Engineer: The target is an Abi family protein from Bacteroidales.

Target sequence: MMYRHETTIIFYNRLKKQVAREFGLPQYTYLESWIRCITVLRNCCAHHARIWNRRFALKPQLPNRLPLSWIAPTQKPIKLYHQLCTLLYMEQTITPCMDLKSSLLRLLADYPNIDLHAMGFPQGWENEPLWR

Starting minibinder: SFEDEIRILEAFFKLRPKFRAIEIQVYISTLRKMADELEERIANGDGDDEELEEELEIAQELLQRLEEQLREEEEEEEEED

Co-folded model of the target and the binder:
């Protein structure tokens, strides 16, 4: 019989792999990249670090296709936009649905002079299935 | 503008509980399914009962911890509003 600590680690890894499967990710390492990036984002927000034109050192691994609403393939997911995309995708898997998407859209509407390009928003982002 | 940048930072600071809640909730959903499957295997005698019961205990303990963290995030969000 394994020690309780070892059994807990093995179980936690199974949990992560199962979540990744439910998301439709190719491998659970994609999920790990998303969680690491989200942790950095939360830390930046907590310290009021500038995020609107920030090039993040950690990049989320983004598959070209996912089973739920998603975005067009991306070559350089180094800015805030793609961090928000991973969060919005995760939100779609939660029941009942949370209100992050509506909160973000209200924030952007409240500050119409915000430089979306500096935040990594591509042209036509409003038409991406994830943001509709 | 500089003023808009400050207000945007404040807005994202207020979104932190939502980012964390999403992260927690995706694990809770899957963890509940895993716990249900373990309970079913134990009831059917499918596998080593001692090992399955230990895994179920780990799953339930983690679930309880995550549900507490989620309640804390929801309370923090309500207080800010």
């Amino acid at each position: 019989m394994m020690y309780r600590h070892e059994t807990t680690i093995i179980f936690y890894n199974r949990l992560k792999k199962q979540v990744a499967r439910e998301f439709g990710l190719p491998q659970y390492t994609y999920l790990e990249s998303w969680i690491r990036c989200i942790t950095v984002l939360r830390n930046c927000c907590a310290h009021h670090a500038r995020i609107w034109n920030r090039r993040f050192a950690l990049k989320p691994q983004l598959p070209n296709r996912l089973p739920l609403s998603w975005i067009a393939p991306t070559q350089k997911p180094i800015k805030l936009y793609h961090q928000l995309c991973t969060l919005l995708y995760m939100e779609q898997t939660i029941t009942p649905c949370m209100d992050l998407k509506s909160s973000l859209l209200r924030l952007l509407a409240d500050y119409p002079n915000i430089d979306l390009h500096a935040m990594g928003f591509p042209q036509g982002w409003e038409n991406e299935p994830l943001w509709r | 503008s500089f003023e808009d940048e400050i207000r945007i930072l404040e807005a994202f600071f207020k979104l932190r509980p939502k980012f964390r809640a999403i992260e927690i909730q995706v694990y809770i959903s899957t963890l509940r399914k895993m716990a249900d499957e373990l309970e079913e295997r134990i009831a059917n005698g499918d596998g080593d009962d001692e090992e399955l019961e230990e895994e179920l205990e780990i799953a339930q303990e983690l679930l309880q911890r995550l549900e507490e963290q989620l309640r804390e995030e929801e309370e923090e969000e309500e207080e800010e509003d």

Analyst: Every structure and binding effect here is predicted, not measured.

Engineer: Is a binder with serine in place of Glu54 and lysine in place of Leu62 likely to gain or lose affinity?

Analyst: Likely neither. Glu54 only grazes the target's Arg4 and Thr7, while Leu62 rests on its Tyr12. Neither replacement keeps a steady contact, so these second-helix contacts seem dispensable. The starting sequence remains the working design.

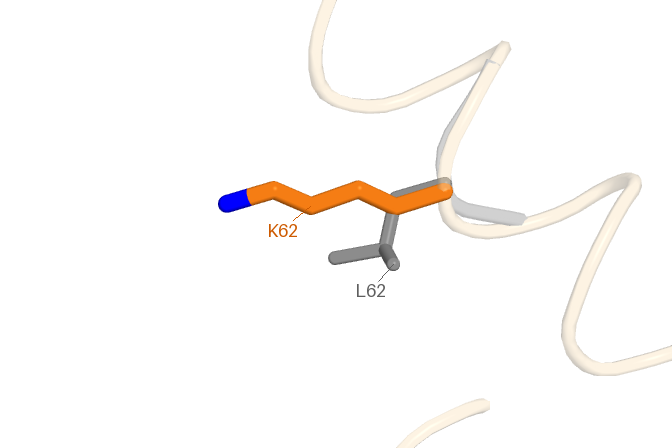
Lysine in place of Leu62, with the old binder overlaid on the new pose and no target residue near enough to draw; close-ups show old side chains gray, new ones orange and target residues blue. Throughout, dashed lines are the polar contacts of just the one model drawn; the text counts only contacts that most of the models share.

Engineer: How does tryptophan in place of Glu5 rate?

Analyst: Strongly negative, most likely. The ring keeps the glutamate's contact with the target's Trp52 and adds Arg50. Farther away, the binder's Lys18 loses its salt bridge to the target's Asp99, and Val26 leaves the target's Met90. The bulk may disturb how the helix sits.

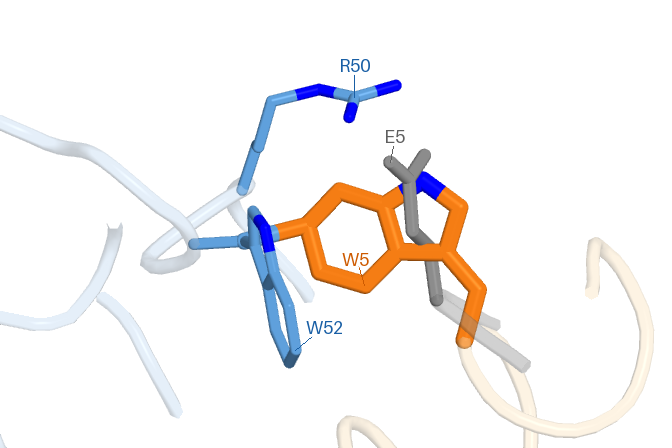
Tryptophan in place of Glu5, with target Arg50 and Trp52.

Engineer: Do methionine in place of Leu9 and leucine in place of Met34 enhance affinity?

Analyst: No, predicted affinity is comparable. Position 9 keeps the target's Trp52 but loses His48. Position 34 keeps the target's Phe11 and Leu15 but loses Arg14 and Gln18. The retained hydrophobic packing apparently suffices, though neither mutation is adopted.

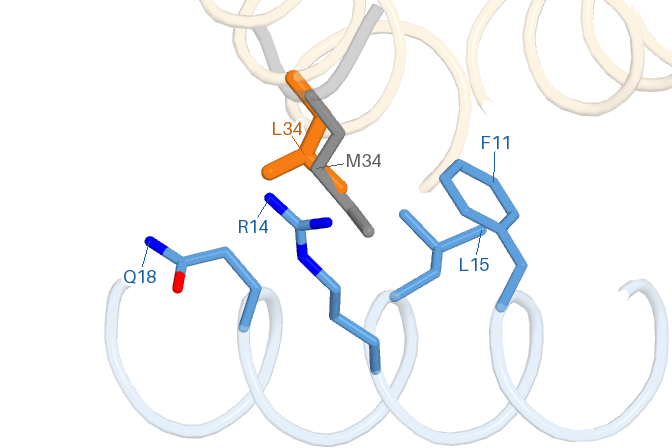
Leucine in place of Met34, with target Phe11, Arg14, Leu15 and Gln18.

Engineer: What does phenylalanine in place of Pro17 do?

Analyst: It lowers predicted affinity. Neither residue touches the target steadily, but the pose shifts, and the binder's Ala11 and Phe12 leave the target's Leu107. Proline can bend a helix, so it may matter through shape.

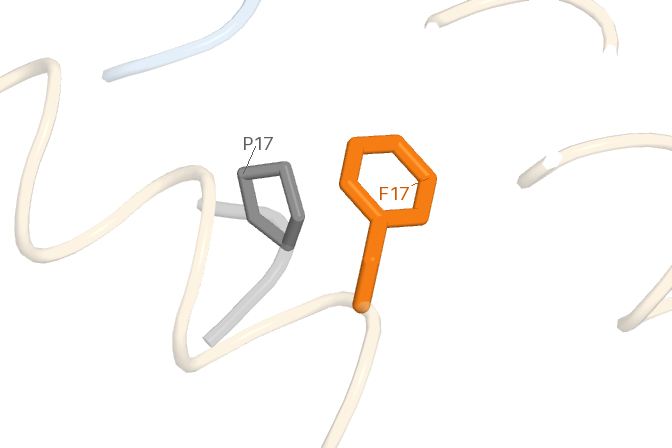
Phenylalanine in place of Pro17, with no target residue near enough to draw.

Engineer: With histidine in place of Arg20 and arginine in place of Glu23, how well does it bind?

Analyst: Probably far less well. Histidine removes a like-charge pairing with the target's Arg42, but position 23 loses its salt bridge to that arginine and brings a positive charge of its own. Repulsion is plausible, although the two mutations can't be separated.

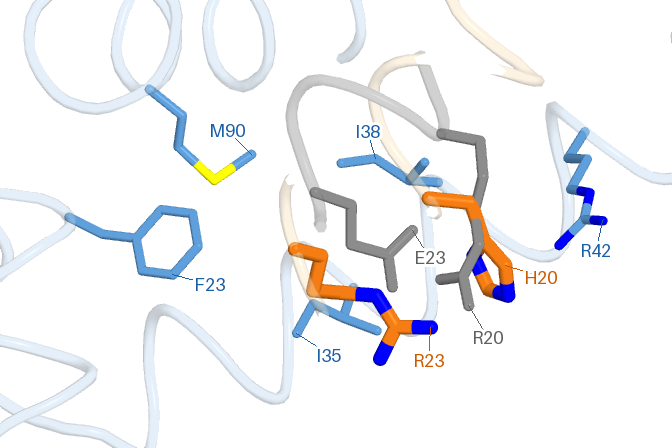
Histidine and arginine in place of Arg20 and Glu23, with target Ile35, Ile38 and Arg42.

Engineer: Would aspartate in place of Leu9 and phenylalanine in place of Tyr27 gain or lose affinity?

Analyst: Likely gain. Leu9 simply packs against the target's His48 and Trp52, whereas aspartate hydrogen-bonds to the backbone of its Ile51 and Trp52. A short carboxylate suits a loop's exposed amides. Phe27 keeps tyrosine's contacts with the target's Leu15, Lys16 and Val19, a largely greasy patch. Neither mutation can be credited alone, and both enter the working design.

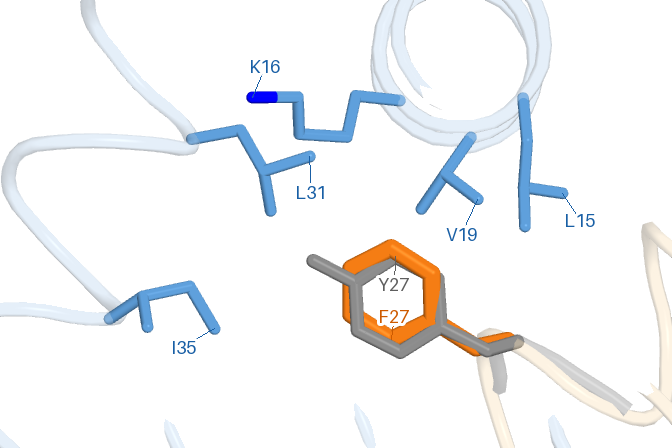
Phenylalanine in place of Tyr27, with target Leu15, Lys16 and Val19.

Engineer: Is alanine in place of Val26 positive, negative or null?

Analyst: Null, most likely. Valine touches the target's Phe23, Met90 and Ile94, and alanine reaches only Phe23. The extra packing seems to add little, but valine stays.

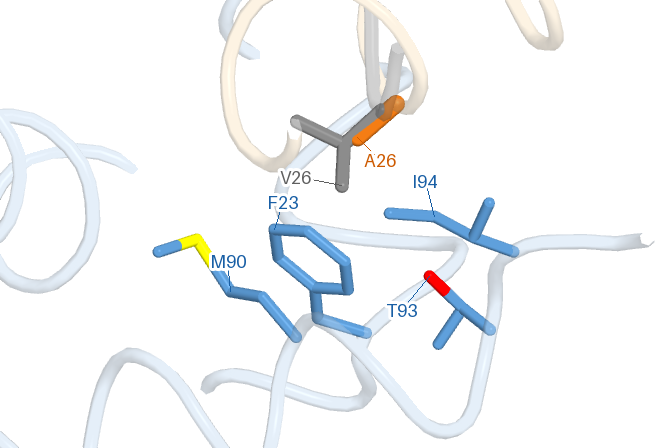
Alanine in place of Val26, with target Phe23, Met90 and Ile94.

Engineer: Do arginine in place of Asp9 and asparagine in place of Phe12 improve on the working design?

Analyst: No, predicted affinity is diminished. Arginine loses the backbone hydrogen bonds and only brushes the target's His48. Phe12 fills a pocket of the target's Ile51, Leu80, Leu84, Leu104, Leu107 and Met119, where the smaller, polar asparagine reaches only Ile51. Either loss could explain the drop.

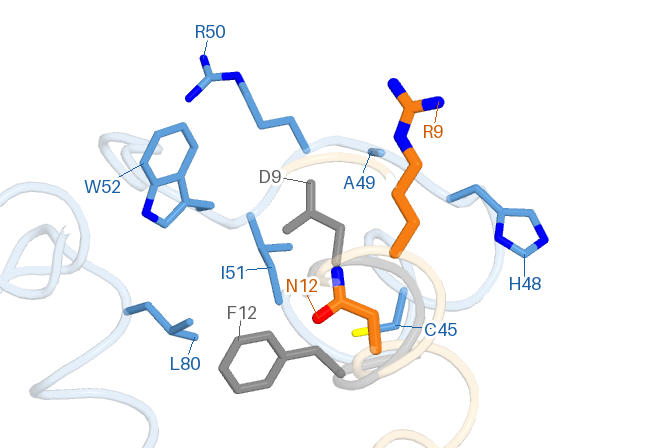
Arginine and asparagine in place of Asp9 and Phe12, with target His48, Ile51, Trp52 and Leu80.

Engineer: What does asparagine in place of Leu31 do to affinity?

Analyst: Nothing meaningful is predicted. Leucine lies against the target's Phe11 and Leu15, while asparagine makes no lasting contact. Neighboring binder residues may cover that patch well enough. Leucine stays.

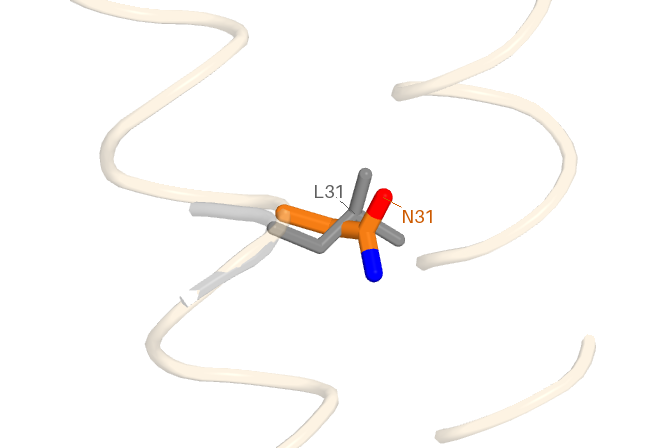
Asparagine in place of Leu31, with the old binder overlaid on the new pose and no target residue near enough to draw.

Engineer: How well does it bind with aspartate in place of Glu23?

Analyst: Probably less well. Both acids touch the target's Ile35 and form a salt bridge with its Arg42, so those contacts don't explain it. The shorter side chain may force an adjustment, since the binder's Lys18 loses the target's Asp99 and Ile22 loses its Glu91.

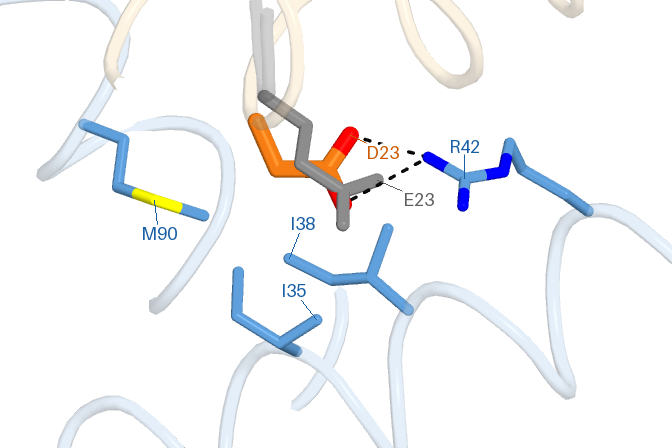
Aspartate in place of Glu23, with target Ile35, Ile38, Arg42 and Met90.

Engineer: Would isoleucine in place of Leu15 and tyrosine in place of Thr30 gain or lose affinity?

Analyst: Likely neither. Isoleucine settles against the target's Leu104, which leucine only skims. Tyrosine trades threonine's hydrogen bond to the target's Glu22 for one to the backbone of its Tyr12, and the pose shifts. Gains and losses may cancel, and neither mutation is kept.

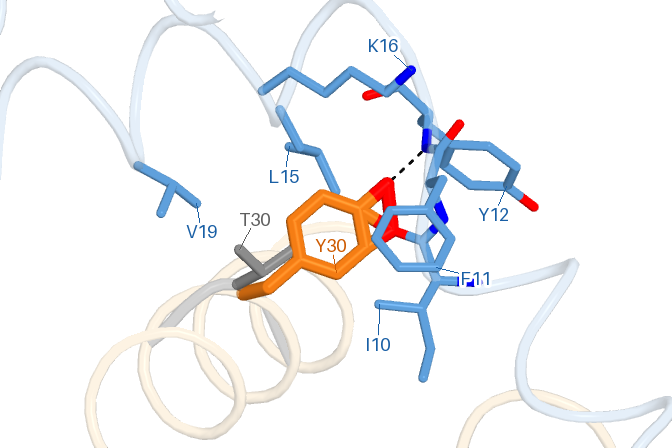
Tyrosine in place of Thr30, with the old binder overlaid on the new pose, beside target Phe11, Tyr12, Leu15 and Val19.

Engineer: How does glycine in place of Arg16 rate?

Analyst: Positive, most likely. Arginine packs against the target's Cys45, which glycine hardly reaches. However, the binder's Pro17 now meets the target's Arg42, and Phe13 reaches its Ala49. Removing a long, positive side chain near Arg42 may let the helix nestle closer. Gly16 joins the working design.

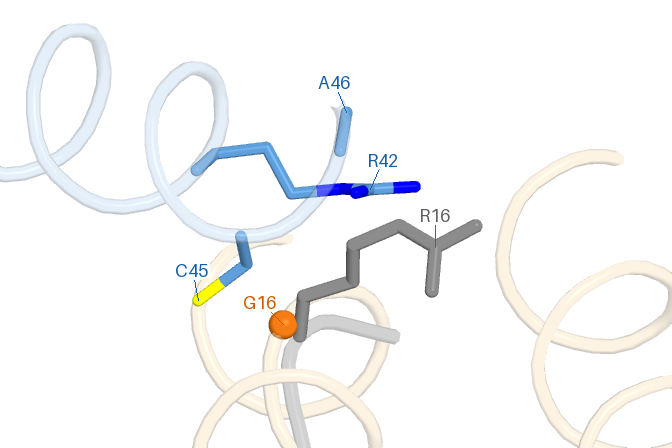
Glycine in place of Arg16, with target Arg42, Cys45 and Ala46.

Engineer: Does leucine in place of Glu54 enhance affinity?

Analyst: No, it is expected to be comparable. Leucine contacts the target's Arg4 and Thr7, where glutamate has no steady hold, but the binder's Ile58 loses Arg4. That looks like an even exchange, so glutamate stays.

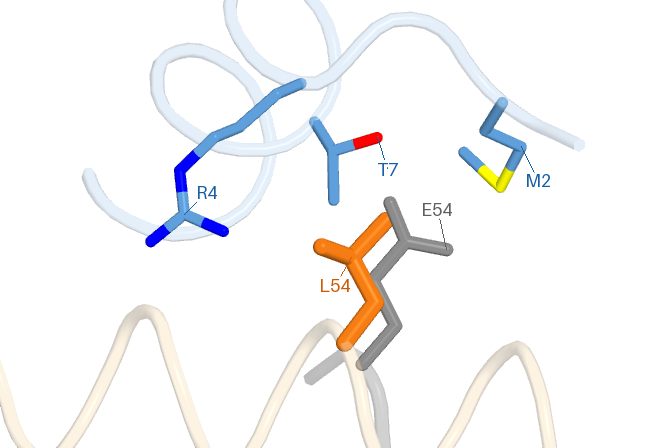
Leucine in place of Glu54, with target Met2, Arg4 and Thr7.

Engineer: What do leucine in place of Pro17 and glutamine in place of Glu23 do?

Analyst: They lower predicted affinity. Leucine largely gives up proline's contact with the target's Arg42, and glutamine keeps the target's Ile35 but loses Met90. The binder's Asp9 also rearranges, losing its bond to the target's Ile51 backbone. This mutant alone can't say which mutation is responsible.

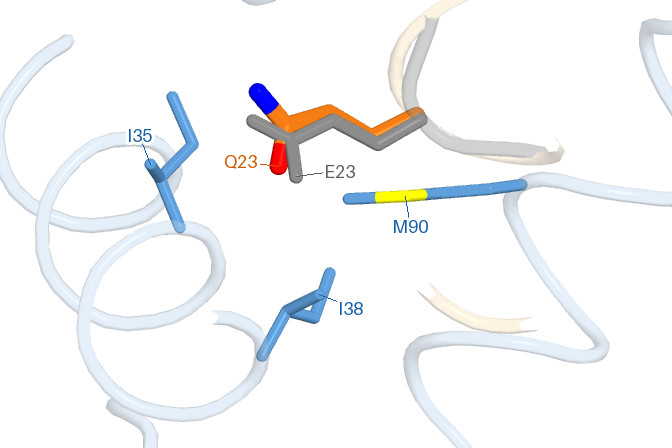
Glutamine in place of Glu23, with target Ile35, Ile38 and Met90.

Engineer: With methionine in place of Leu62, how well does it bind?

Analyst: Probably about as well as before. Methionine keeps leucine's contact with the target's Phe11 and adds Tyr12. Together with the lysine result, that suggests a tolerant position. Leucine stays.

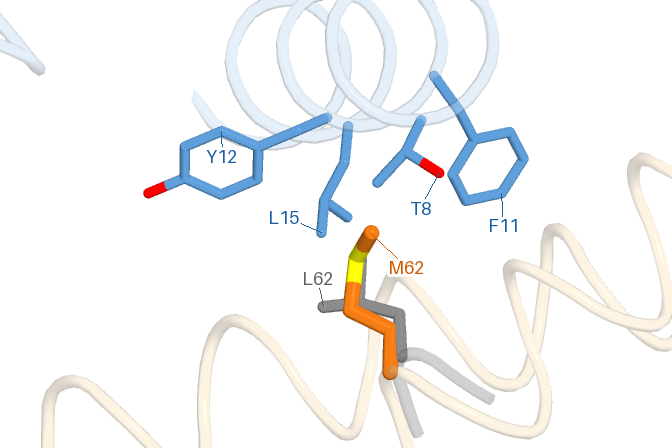
Methionine in place of Leu62, with target Thr8, Phe11, Tyr12 and Leu15.

Engineer: Is glutamine in place of Glu23, on its own, likely to gain or lose affinity?

Analyst: Likely neither, so glutamate stays. Glutamine again keeps the target's Ile35 and loses Met90. In this working design Glu23 has no salt bridge to give up, and its length may matter more than its charge. The result also points to replacing Pro17 as the likelier cause of the double mutant's decline.

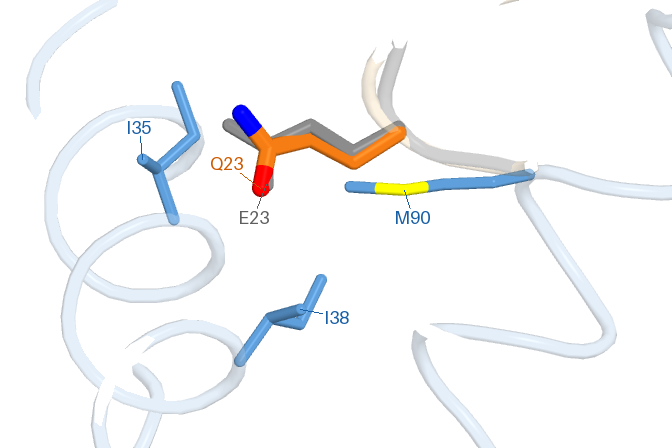
Glutamine alone in place of Glu23, with target Ile35, Ile38 and Met90.

Engineer: How do tyrosine in place of Phe13 and methionine in place of Ala21 rate?

Analyst: Null, most likely. Tyrosine preserves the ring's packing and adds hydrogen bonds to the backbone of the target's His48 and Ala49. Methionine contacts the target's Met98, which alanine hardly does. Meanwhile the binder's Phe12 loses the target's Leu104. Neither mutation is carried forward.

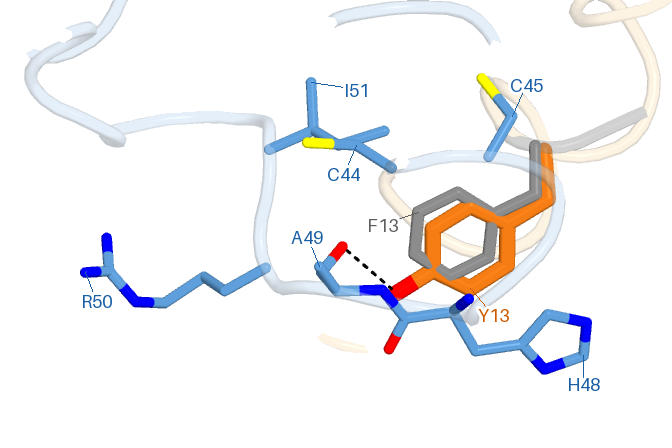
Tyrosine in place of Phe13, with target Cys45, His48, Ala49 and Ile51.

Engineer: Does tyrosine in place of Phe13 enhance affinity by itself?

Analyst: No, predicted affinity is comparable. The same hydrogen bonds form, and the binder's Phe12 again loses the target's Leu104. That loss, or the cost of stripping water from the hydroxyl, may offset the bonds. Phenylalanine stays.

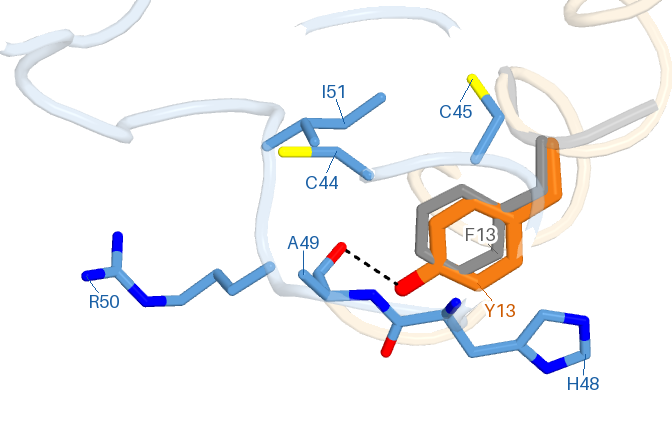
Tyrosine alone in place of Phe13, with target Cys45, His48, Ala49 and Ile51.

Engineer: What does alanine in place of Val26 do now that Gly16 is present?

Analyst: Predicted affinity holds steady. Alanine keeps the target's Phe23 and gives up Val19, Met90 and Ile94. Again, valine's wider reach seems unnecessary, and the working design is unchanged.

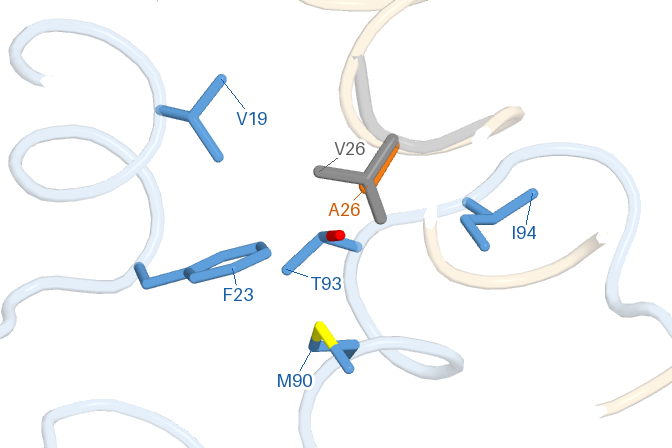
Alanine in place of Val26, with target Val19, Phe23, Met90 and Ile94.

Engineer: Which design comes out best overall?

Analyst: The one with aspartate in place of Leu9, glycine in place of Arg16 and phenylalanine in place of Tyr27. It is predicted to bind better than the starting design, with a confidently modelled interface.

Its sequence: SFEDEIRIDEAFFKLGPKFRAIEIQVFISTLRKMADELEERIANGDGDDEELEEELEIAQELLQRLEEQLREEEEEEEEED

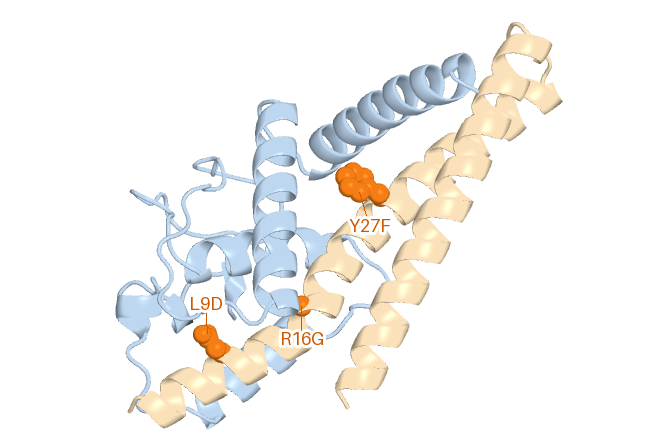
The final complex, with the target pale blue, the binder pale orange and side chains that differ from the start as orange spheres.

Engineer: What does this target want from a binder?

Analyst: The predictions favor a helix with large hydrophobic side chains along one face. The binder's Phe12 fills the pocket around the target's Ile51, Leu80 and Leu104, Phe19 meets its Leu41 and Leu87, and Ile22 meets its Met90 and Ile94, although those last two binder positions are untested. Aromatic rings suit binder positions 13 and 27, and aspartate at 9 can grip the backbone of the target's Ile51 and Trp52.

Near the target's Arg42, they favor glycine at binder position 16, proline at 17, and glutamate or glutamine at 23. They disfavor tryptophan at 5, replacing Pro17 with a large hydrophobic residue, and shortening 23 to aspartate. They also disfavor two pairings: His20 with Arg23, and Arg9 with Asn12. Binder positions 26, 31, 54 and 62 tolerate the substitutions tried, and extra contacts at 13, 54 or 62 bring no predicted gain.